The target was the glycosyl transferase family 28 C-terminal domain-containing protein from Actinomycetaceae.

Target sequence: MPVALGNADLLVEQITMGIYGTTSLEAIGAGCIPIAHIDTRFRTYIEKTTGIKCPIVEAQADTLEETIATLARDKHRRESILEENKRYLALVHDGELSARALYENWISA

Starting minibinder sequence: MMKKIKKLFQKYAEKIAEKGLRVIIEDGDPENGNGSLQFYISLEDEDDEEERESFLSKLISLIVLALNGDVSEEEVEEMLEELFA

In silico complex, binder last:
Amino acid sequence: MPVALGNADLLVEQITMGIYGTTSLEAIGAGCIPIAHIDTRFRTYIEKTTGIKCPIVEAQADTLEETIATLARDKHRRESILEENKRYLALVHDGELSARALYENWISA
Amino acid sequence: MMKKIKKLFQKYAEKIAEKGLRVIIEDGDPENGNGSLQFYISLEDEDDEEERESFLSKLISLIVLALNGDVSEEEVEEMLEELFA
Repeated sequence: MPVALGNADLLVEQITMGIYGTTSLEAIGAGCIPIAHIDTRFRTYIEKTTGIKCPIVEAQADTLEETIATLARDKHRRESILEENKRYLALVHDGELSARALYENWISA
Repeated sequence: MMKKIKKLFQKYAEKIAEKGLRVIIEDGDPENGNGSLQFYISLEDEDDEEERESFLSKLISLIVLALNGDVSEEEVEEMLEELFA
């Protein structure tokens, strides 16, 4: 795990791909909030399949700056979001289902 | 551009830290099919969080321009230097 993860508050994983990867999950485990663009159809699939709305913070190129600014000024909101993300990690990715496997299941569905 | 942006942020890391921020840029995960950068942002405690956040907003806007290809690598460095002026 990179040293940067242990000291970071926010991770911008990507803003174009529409899926999240292992780095986002590692960030949550280290107490870092992942920010990514996740395709609406994939967010819908996740909720339908798991019963849990994906809590990973959404951003794209035109919203990234405001998203980060909002999180930077609101520590209480960051704490709440991190708690939601940790719950998601524990319920959905508890060591039996990787981010890659979830994405591949979606593509095959 | 991604390699040069990473080096540029390493070059200015101390100046960015003086603004109450740590920004570390890493290569994207090949398994994601993403050839782009990952950003790790640390929000240091500061007495003037407004100044820190104002600087951060400008920094992220610059990064987005660079990632979209809207500015050259040379323009990114010039714009970054202007943030510290």

All structures and binding effects described here were computed, and none was measured in a laboratory.

## Mutant 1

The variant with I to R at position 60, in the binder's second helix, was predicted to bind less tightly than the running best, the starting design. I60 had rested against target L64, E65 and I68. Arginine reached A69 and hydrogen-bonded to the E65 backbone, but left L64. Although the binder's loop gained hydrogen bonds to target T22, this partly hydrophobic site probably suited a compact nonpolar residue better.

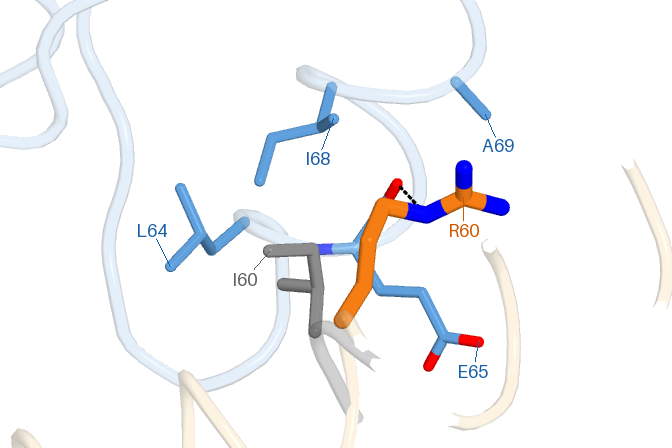
I to R at binder position 60 beside target L64, E65, I68 and A69, with the old side chain gray, the new one orange and target residues blue. Dashes in these pictures mark polar contacts in a single prediction; some don't hold up in repeat predictions, and the text doesn't count them.

## Mutant 2

With S to R at position 61, in the same helix, predicted engagement of the target intensified. Serine had only grazed target E65, whereas arginine lay against it and formed a salt bridge. The binder's loop also gained backbone hydrogen bonds, from E31, N32 and G33 to target R100, T22 and G21 respectively, so the benefit may not have come from the charge pair alone. This mutant became the running best.

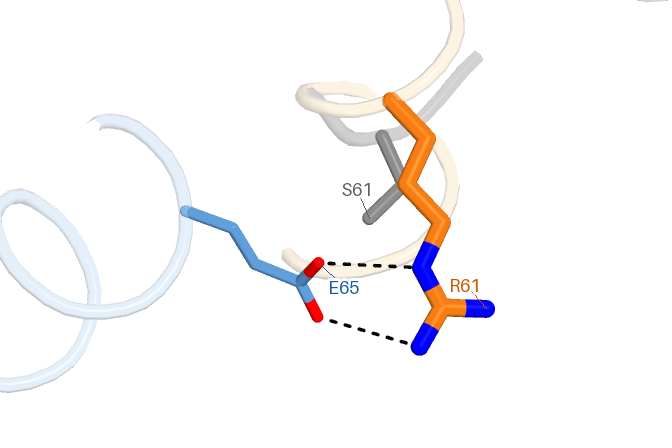
S to R at binder position 61, with target E65.

## Mutant 3

Carrying L to R at position 56, also in the second helix, the binder was severely impaired in predicted binding relative to the running best. Leucine had packed against target I68, while arginine merely brushed I68, A69 and A72. The likely cost was trading a hydrophobic contact for a charge with no partner. L56 was kept.

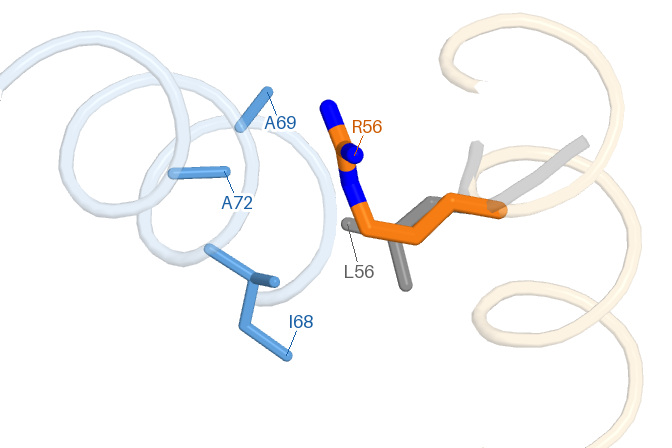
L to R at binder position 56, with target I68, A69 and A72.

## Mutant 4

For the mutant with F to M at position 39 and L to D at position 43, both in the second strand, predicted affinity fell sharply. L43 had made a backbone hydrogen bond to target D9 and packed against D9, A72 and R78. Aspartate instead formed salt bridges with target K75 and R78.

The binder shifted, and its strand paired in a new register: residue 39 moved from target V12 to D9 and L10, and binder L37 took over at V12. Loop bonds to target T22 and R100 disappeared. The new salt bridges apparently could not compensate, though neither mutation could be blamed alone, and both were dropped.

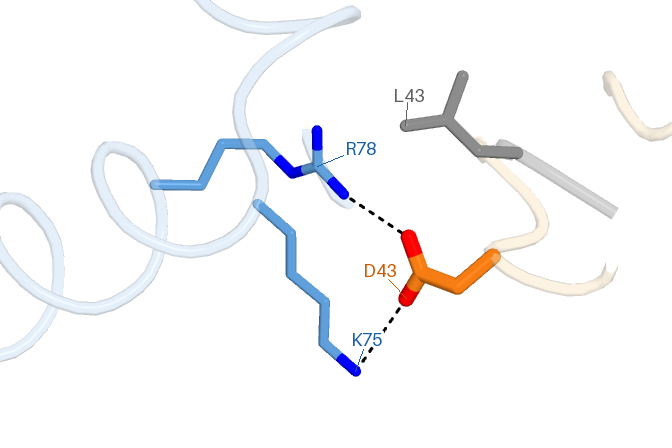
L to D at binder position 43, with target K75 and R78 and the old binder laid onto the new pose.

## Mutant 5

The variant with S to K at position 57 and N to I at position 68, both in the second helix, was predicted to bind more tightly than the running best. Serine had hydrogen-bonded to target E65. Lysine lay along E65 and A69 and formed a salt bridge with E66, a plausible fit for this acidic patch. Binder residue 68 only skimmed target I15, T16 and A61 before and after. The contacts pointed toward the lysine, but the pair was not separated here, and both were carried forward.

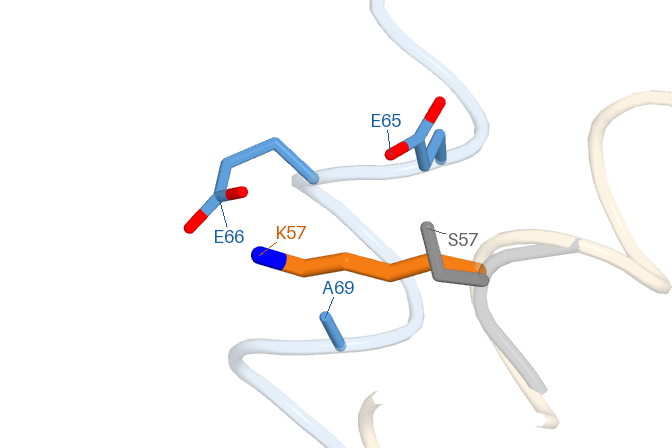
S to K at binder position 57, with target E65, E66 and A69.

## Mutant 6

After G to P at loop position 33, modelled engagement of the target waned. Glycine had shared a backbone hydrogen bond with target G21. Proline touched target M17 instead, and binder N32 and N34 lost their bonds to the T22 backbone. Proline has no amide hydrogen and restricts backbone angles, so it probably disturbed the loop's fit. Glycine stayed.

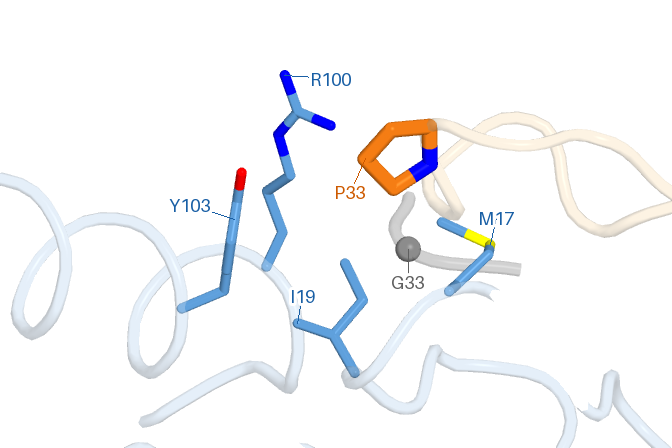
G to P at binder position 33, with target M17, I19, R100 and Y103 and the old binder laid onto the new pose.

## Mutant 7

Carrying E to R at loop position 31 and Y to R at strand position 40, the binder fared far worse in predicted binding than the running best. Residue 31 lost its backbone hydrogen bond to target R100, and the loop's backbone bonds to G21 and T22 went too. Y40 had covered target L5, A8 and L11, but arginine gave up L5. A charge on that nonpolar patch, repulsion near R100, or both could have been responsible. Neither mutation was retained.

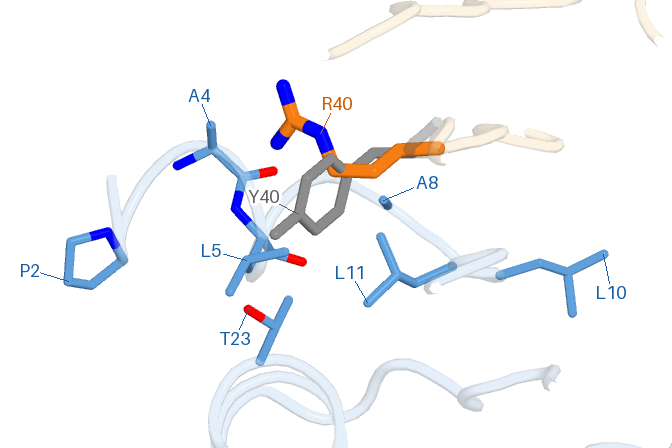
Y to R at binder position 40, with target P2, A4, L5, A8, L10, L11 and T23.

## Mutant 8

For the mutant with S to R at position 36, L to M at position 37 and L to I at position 83, predicted affinity rose. Residue 36 in the loop and residue 83 in the third helix had no lasting target contact in either form. Residue 37, in the second strand, remained at the fringe of target V12 and E13. Binder R22 gained a hydrogen bond to the backbone of target N7, but the mutated residues' own contacts did not explain the gain. All three entered the running best.

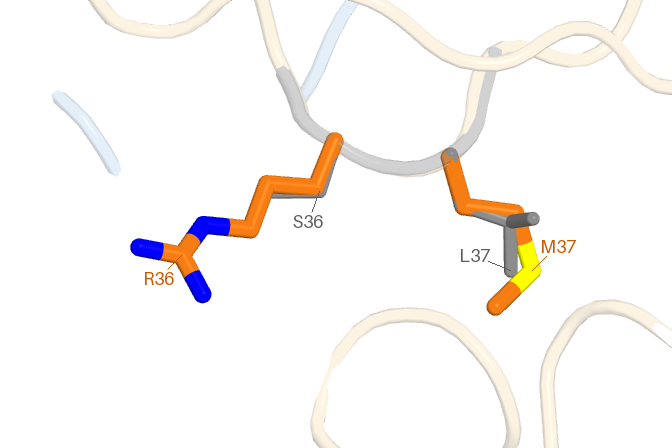
L to M at binder position 37 and S to R at position 36, with no target residue near enough to draw.

## Mutant 9

The variant with F to M at position 39 alone was predicted to bind less tightly than the running best. Methionine preserved the backbone pairing with target V12 and added packing there, while binder I41 gained contact with target I68. These contacts did not account for the decline. The aromatic ring may have supported the binder's own structure, and it was kept.

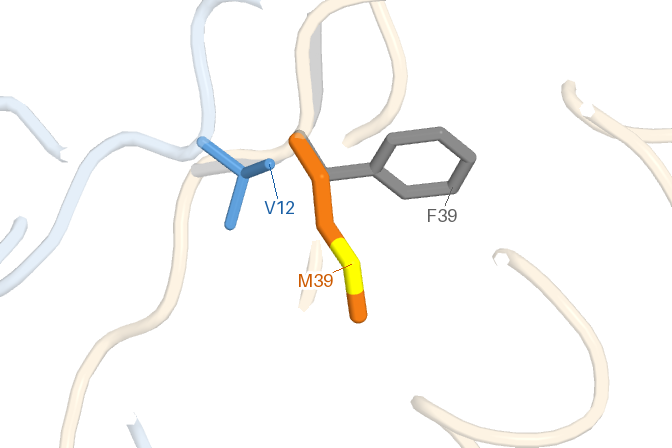
F to M at binder position 39, with target V12.

## Mutant 10

With K to N at position 57, computed engagement weakened. In the running best, lysine lay across target E65 and A69, close to the like charge of R73. Asparagine avoided that proximity but touched only E65. Length and positive charge near the target's glutamates seemed to outweigh any repulsion, so lysine remained.

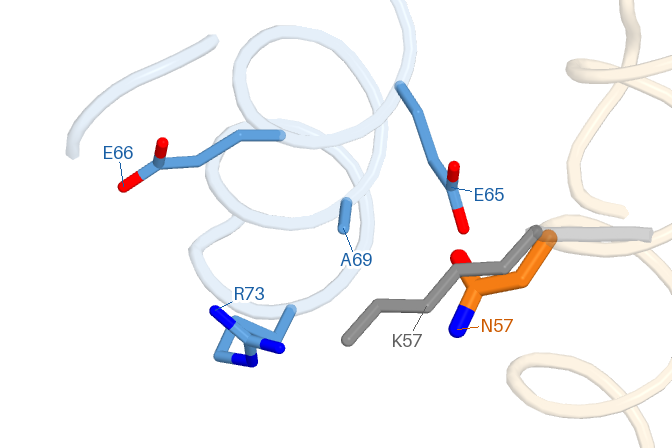
K to N at binder position 57, with target E65, E66, A69 and R73.

## Mutant 11

Carrying Y to L at position 40, I to F at position 41 and E to D at position 53, the binder was greatly impaired in predicted binding. On the strand, L40 kept the tyrosine's partners and added target A4, while F41 kept its backbone pairing and packed against target V12 and I68. On the helix, the shorter D53 lost the glutamate's packing on target A69 and its salt bridge with R73. Binder R22 also released target N7. The lost bridge was one possible cause, but no mutation was isolated, and all were discarded.

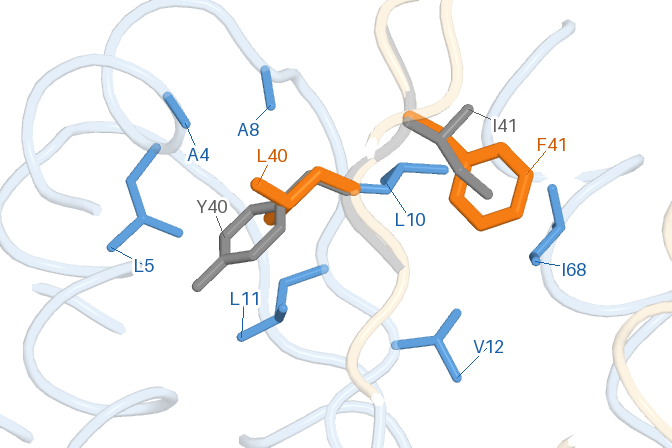
Y to L at binder position 40 and I to F at position 41, with target A4, L5, A8, L10, L11, V12 and I68.

## Mutant 12

For the mutant with Y to H at position 40 and R to Y at position 61, predicted affinity fell below that of the running best. The smaller, more polar histidine held target L5 and L11 but lost A8. Y61 made no stable contact, forfeiting the salt bridge with target E65. Either loss could have mattered, and neither mutation was adopted.

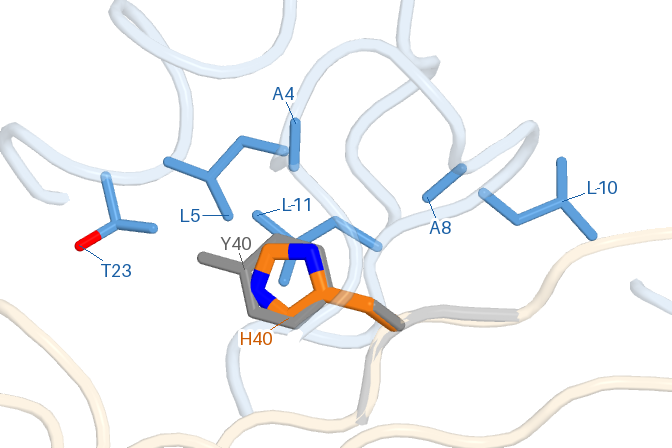
Y to H at binder position 40, with target A4, L5, A8, L10, L11 and T23.

## Mutant 13

The variant with L to P at position 43 and R to S at position 61 was predicted to bind far less tightly than the running best. Proline still touched target D9 and A72, but lost L10, R78 and the backbone hydrogen bond to D9, as might be expected without an amide hydrogen. Serine gave up the salt bridge with target E65. Binder S42 gained a bond to D9, while the loop lost bonds to target T22. The two mutations' effects could not be separated, and both were dropped.

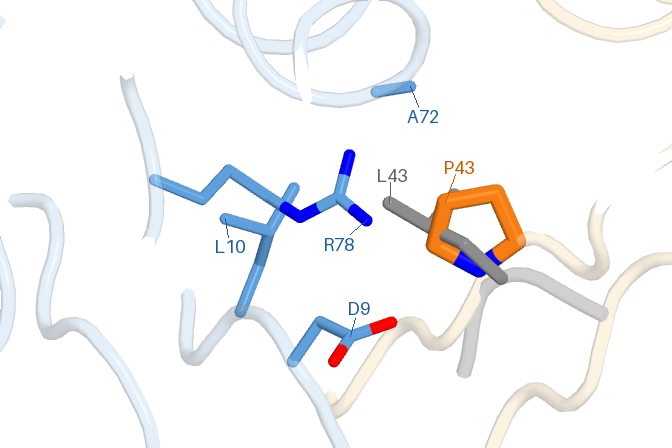
L to P at binder position 43, with target D9, L10, A72 and R78.

## Mutant 14

After E to G at position 31, predicted engagement persisted essentially unchanged. Glutamate had only glancing contact with target R100 in the running best, as did glycine, suggesting that this side chain contributed little. The running best stood.

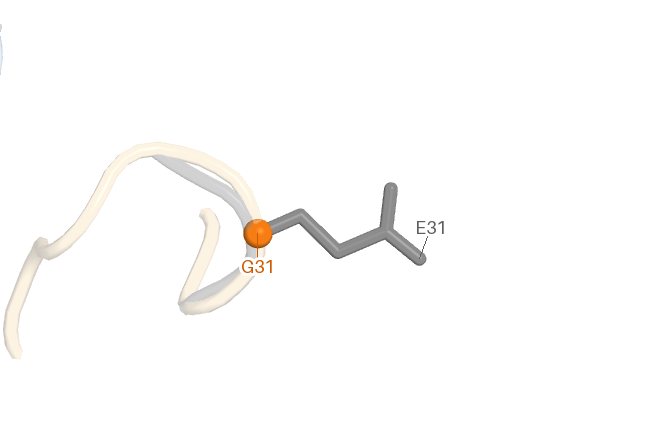
E to G at binder position 31, with no target residue near enough to draw.

## Mutant 15

Carrying N to K at position 32 and F to L at position 39, the binder was impaired in predicted binding. Lysine kept the asparagine's contacts with target T22 and added a salt bridge with E26, but binder G33 and N34 came away from target G21. Leucine behaved like the earlier methionine, keeping the backbone bond to target V12 and packing against it. Loop rearrangement or loss of the ring may have been the cost. Neither mutation was kept.

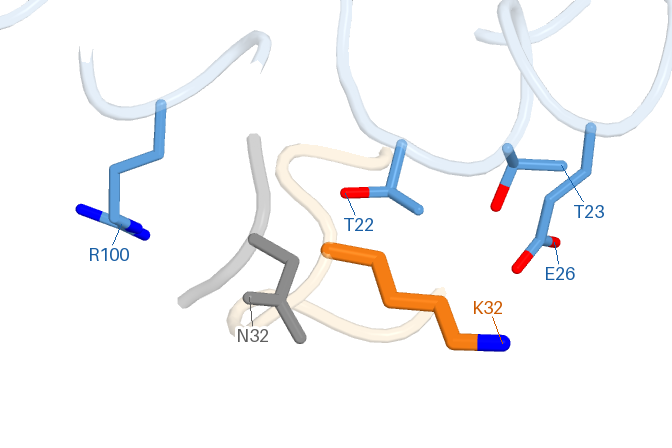
N to K at binder position 32, with target T22, T23, E26 and R100.

## Mutant 16

For the mutant with E to Q at position 31 and R to F at position 61, predicted affinity stayed about level. Q31 made a backbone hydrogen bond to target R100. F61 lost the salt bridge and all steady target contact, and binder K57 left target A69. Either the mutations offset each other or the bridge was dispensable in this background. The running best was unchanged.

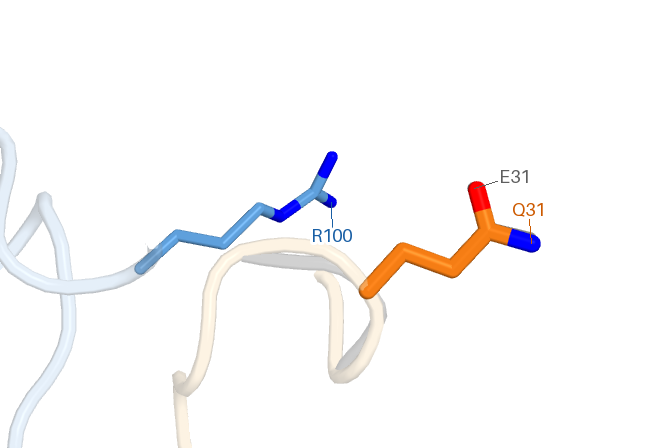
E to Q at binder position 31, with target R100.

## The best design and what the target favored

Mutant 8 was the best overall, with a confidently modelled interface and far better predicted binding than the start. It carried S to R at positions 36 and 61, L to M at 37, S to K at 57, N to I at 68 and L to I at 83.

Final sequence: MMKKIKKLFQKYAEKIAEKGLRVIIEDGDPENGNGRMQFYISLEDEDDEEERESFLKKLIRLIVLALIGDVSEEEVEEMLEEIFA

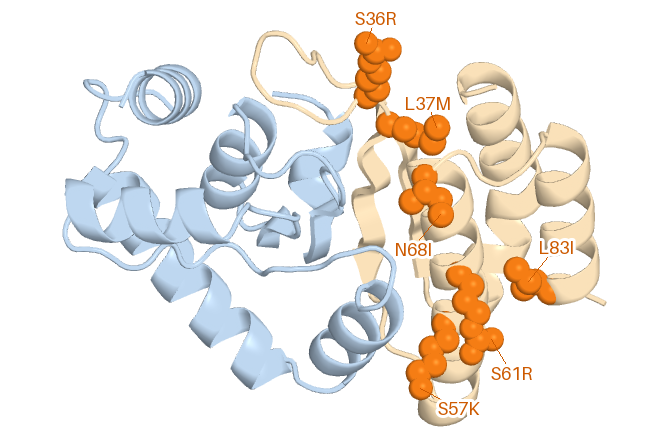
The final complex, with the target pale blue, the binder pale orange and side chains that differ from the start as orange spheres.

The predictions favored a binder strand at positions 39 to 43, paired in its original register with target D9, L10 and V12. Phenylalanine was preferred to methionine at 39. Y40 covered target L5, A8 and L11, and L43 reached A72 and R78. Every replacement of these two accompanied a decline, though always alongside other mutations.

On the second helix, the predictions favored hydrophobic L56 and I60 against target I68, flanked by long charged residues: K57 near target E65 and E66, and possibly E53 opposite R73. R61 beside target E65 improved on serine but did not appear indispensable. In the loop, they favored G33 and intact hydrogen bonding from residues 32 to 34 to target G21, T22 and T23, while position 31 tolerated glycine.

The predictions argued against arginine at 56 or 60, proline at 33 and probably at 43, and new salt bridges gained at the expense of strand register or loop contacts.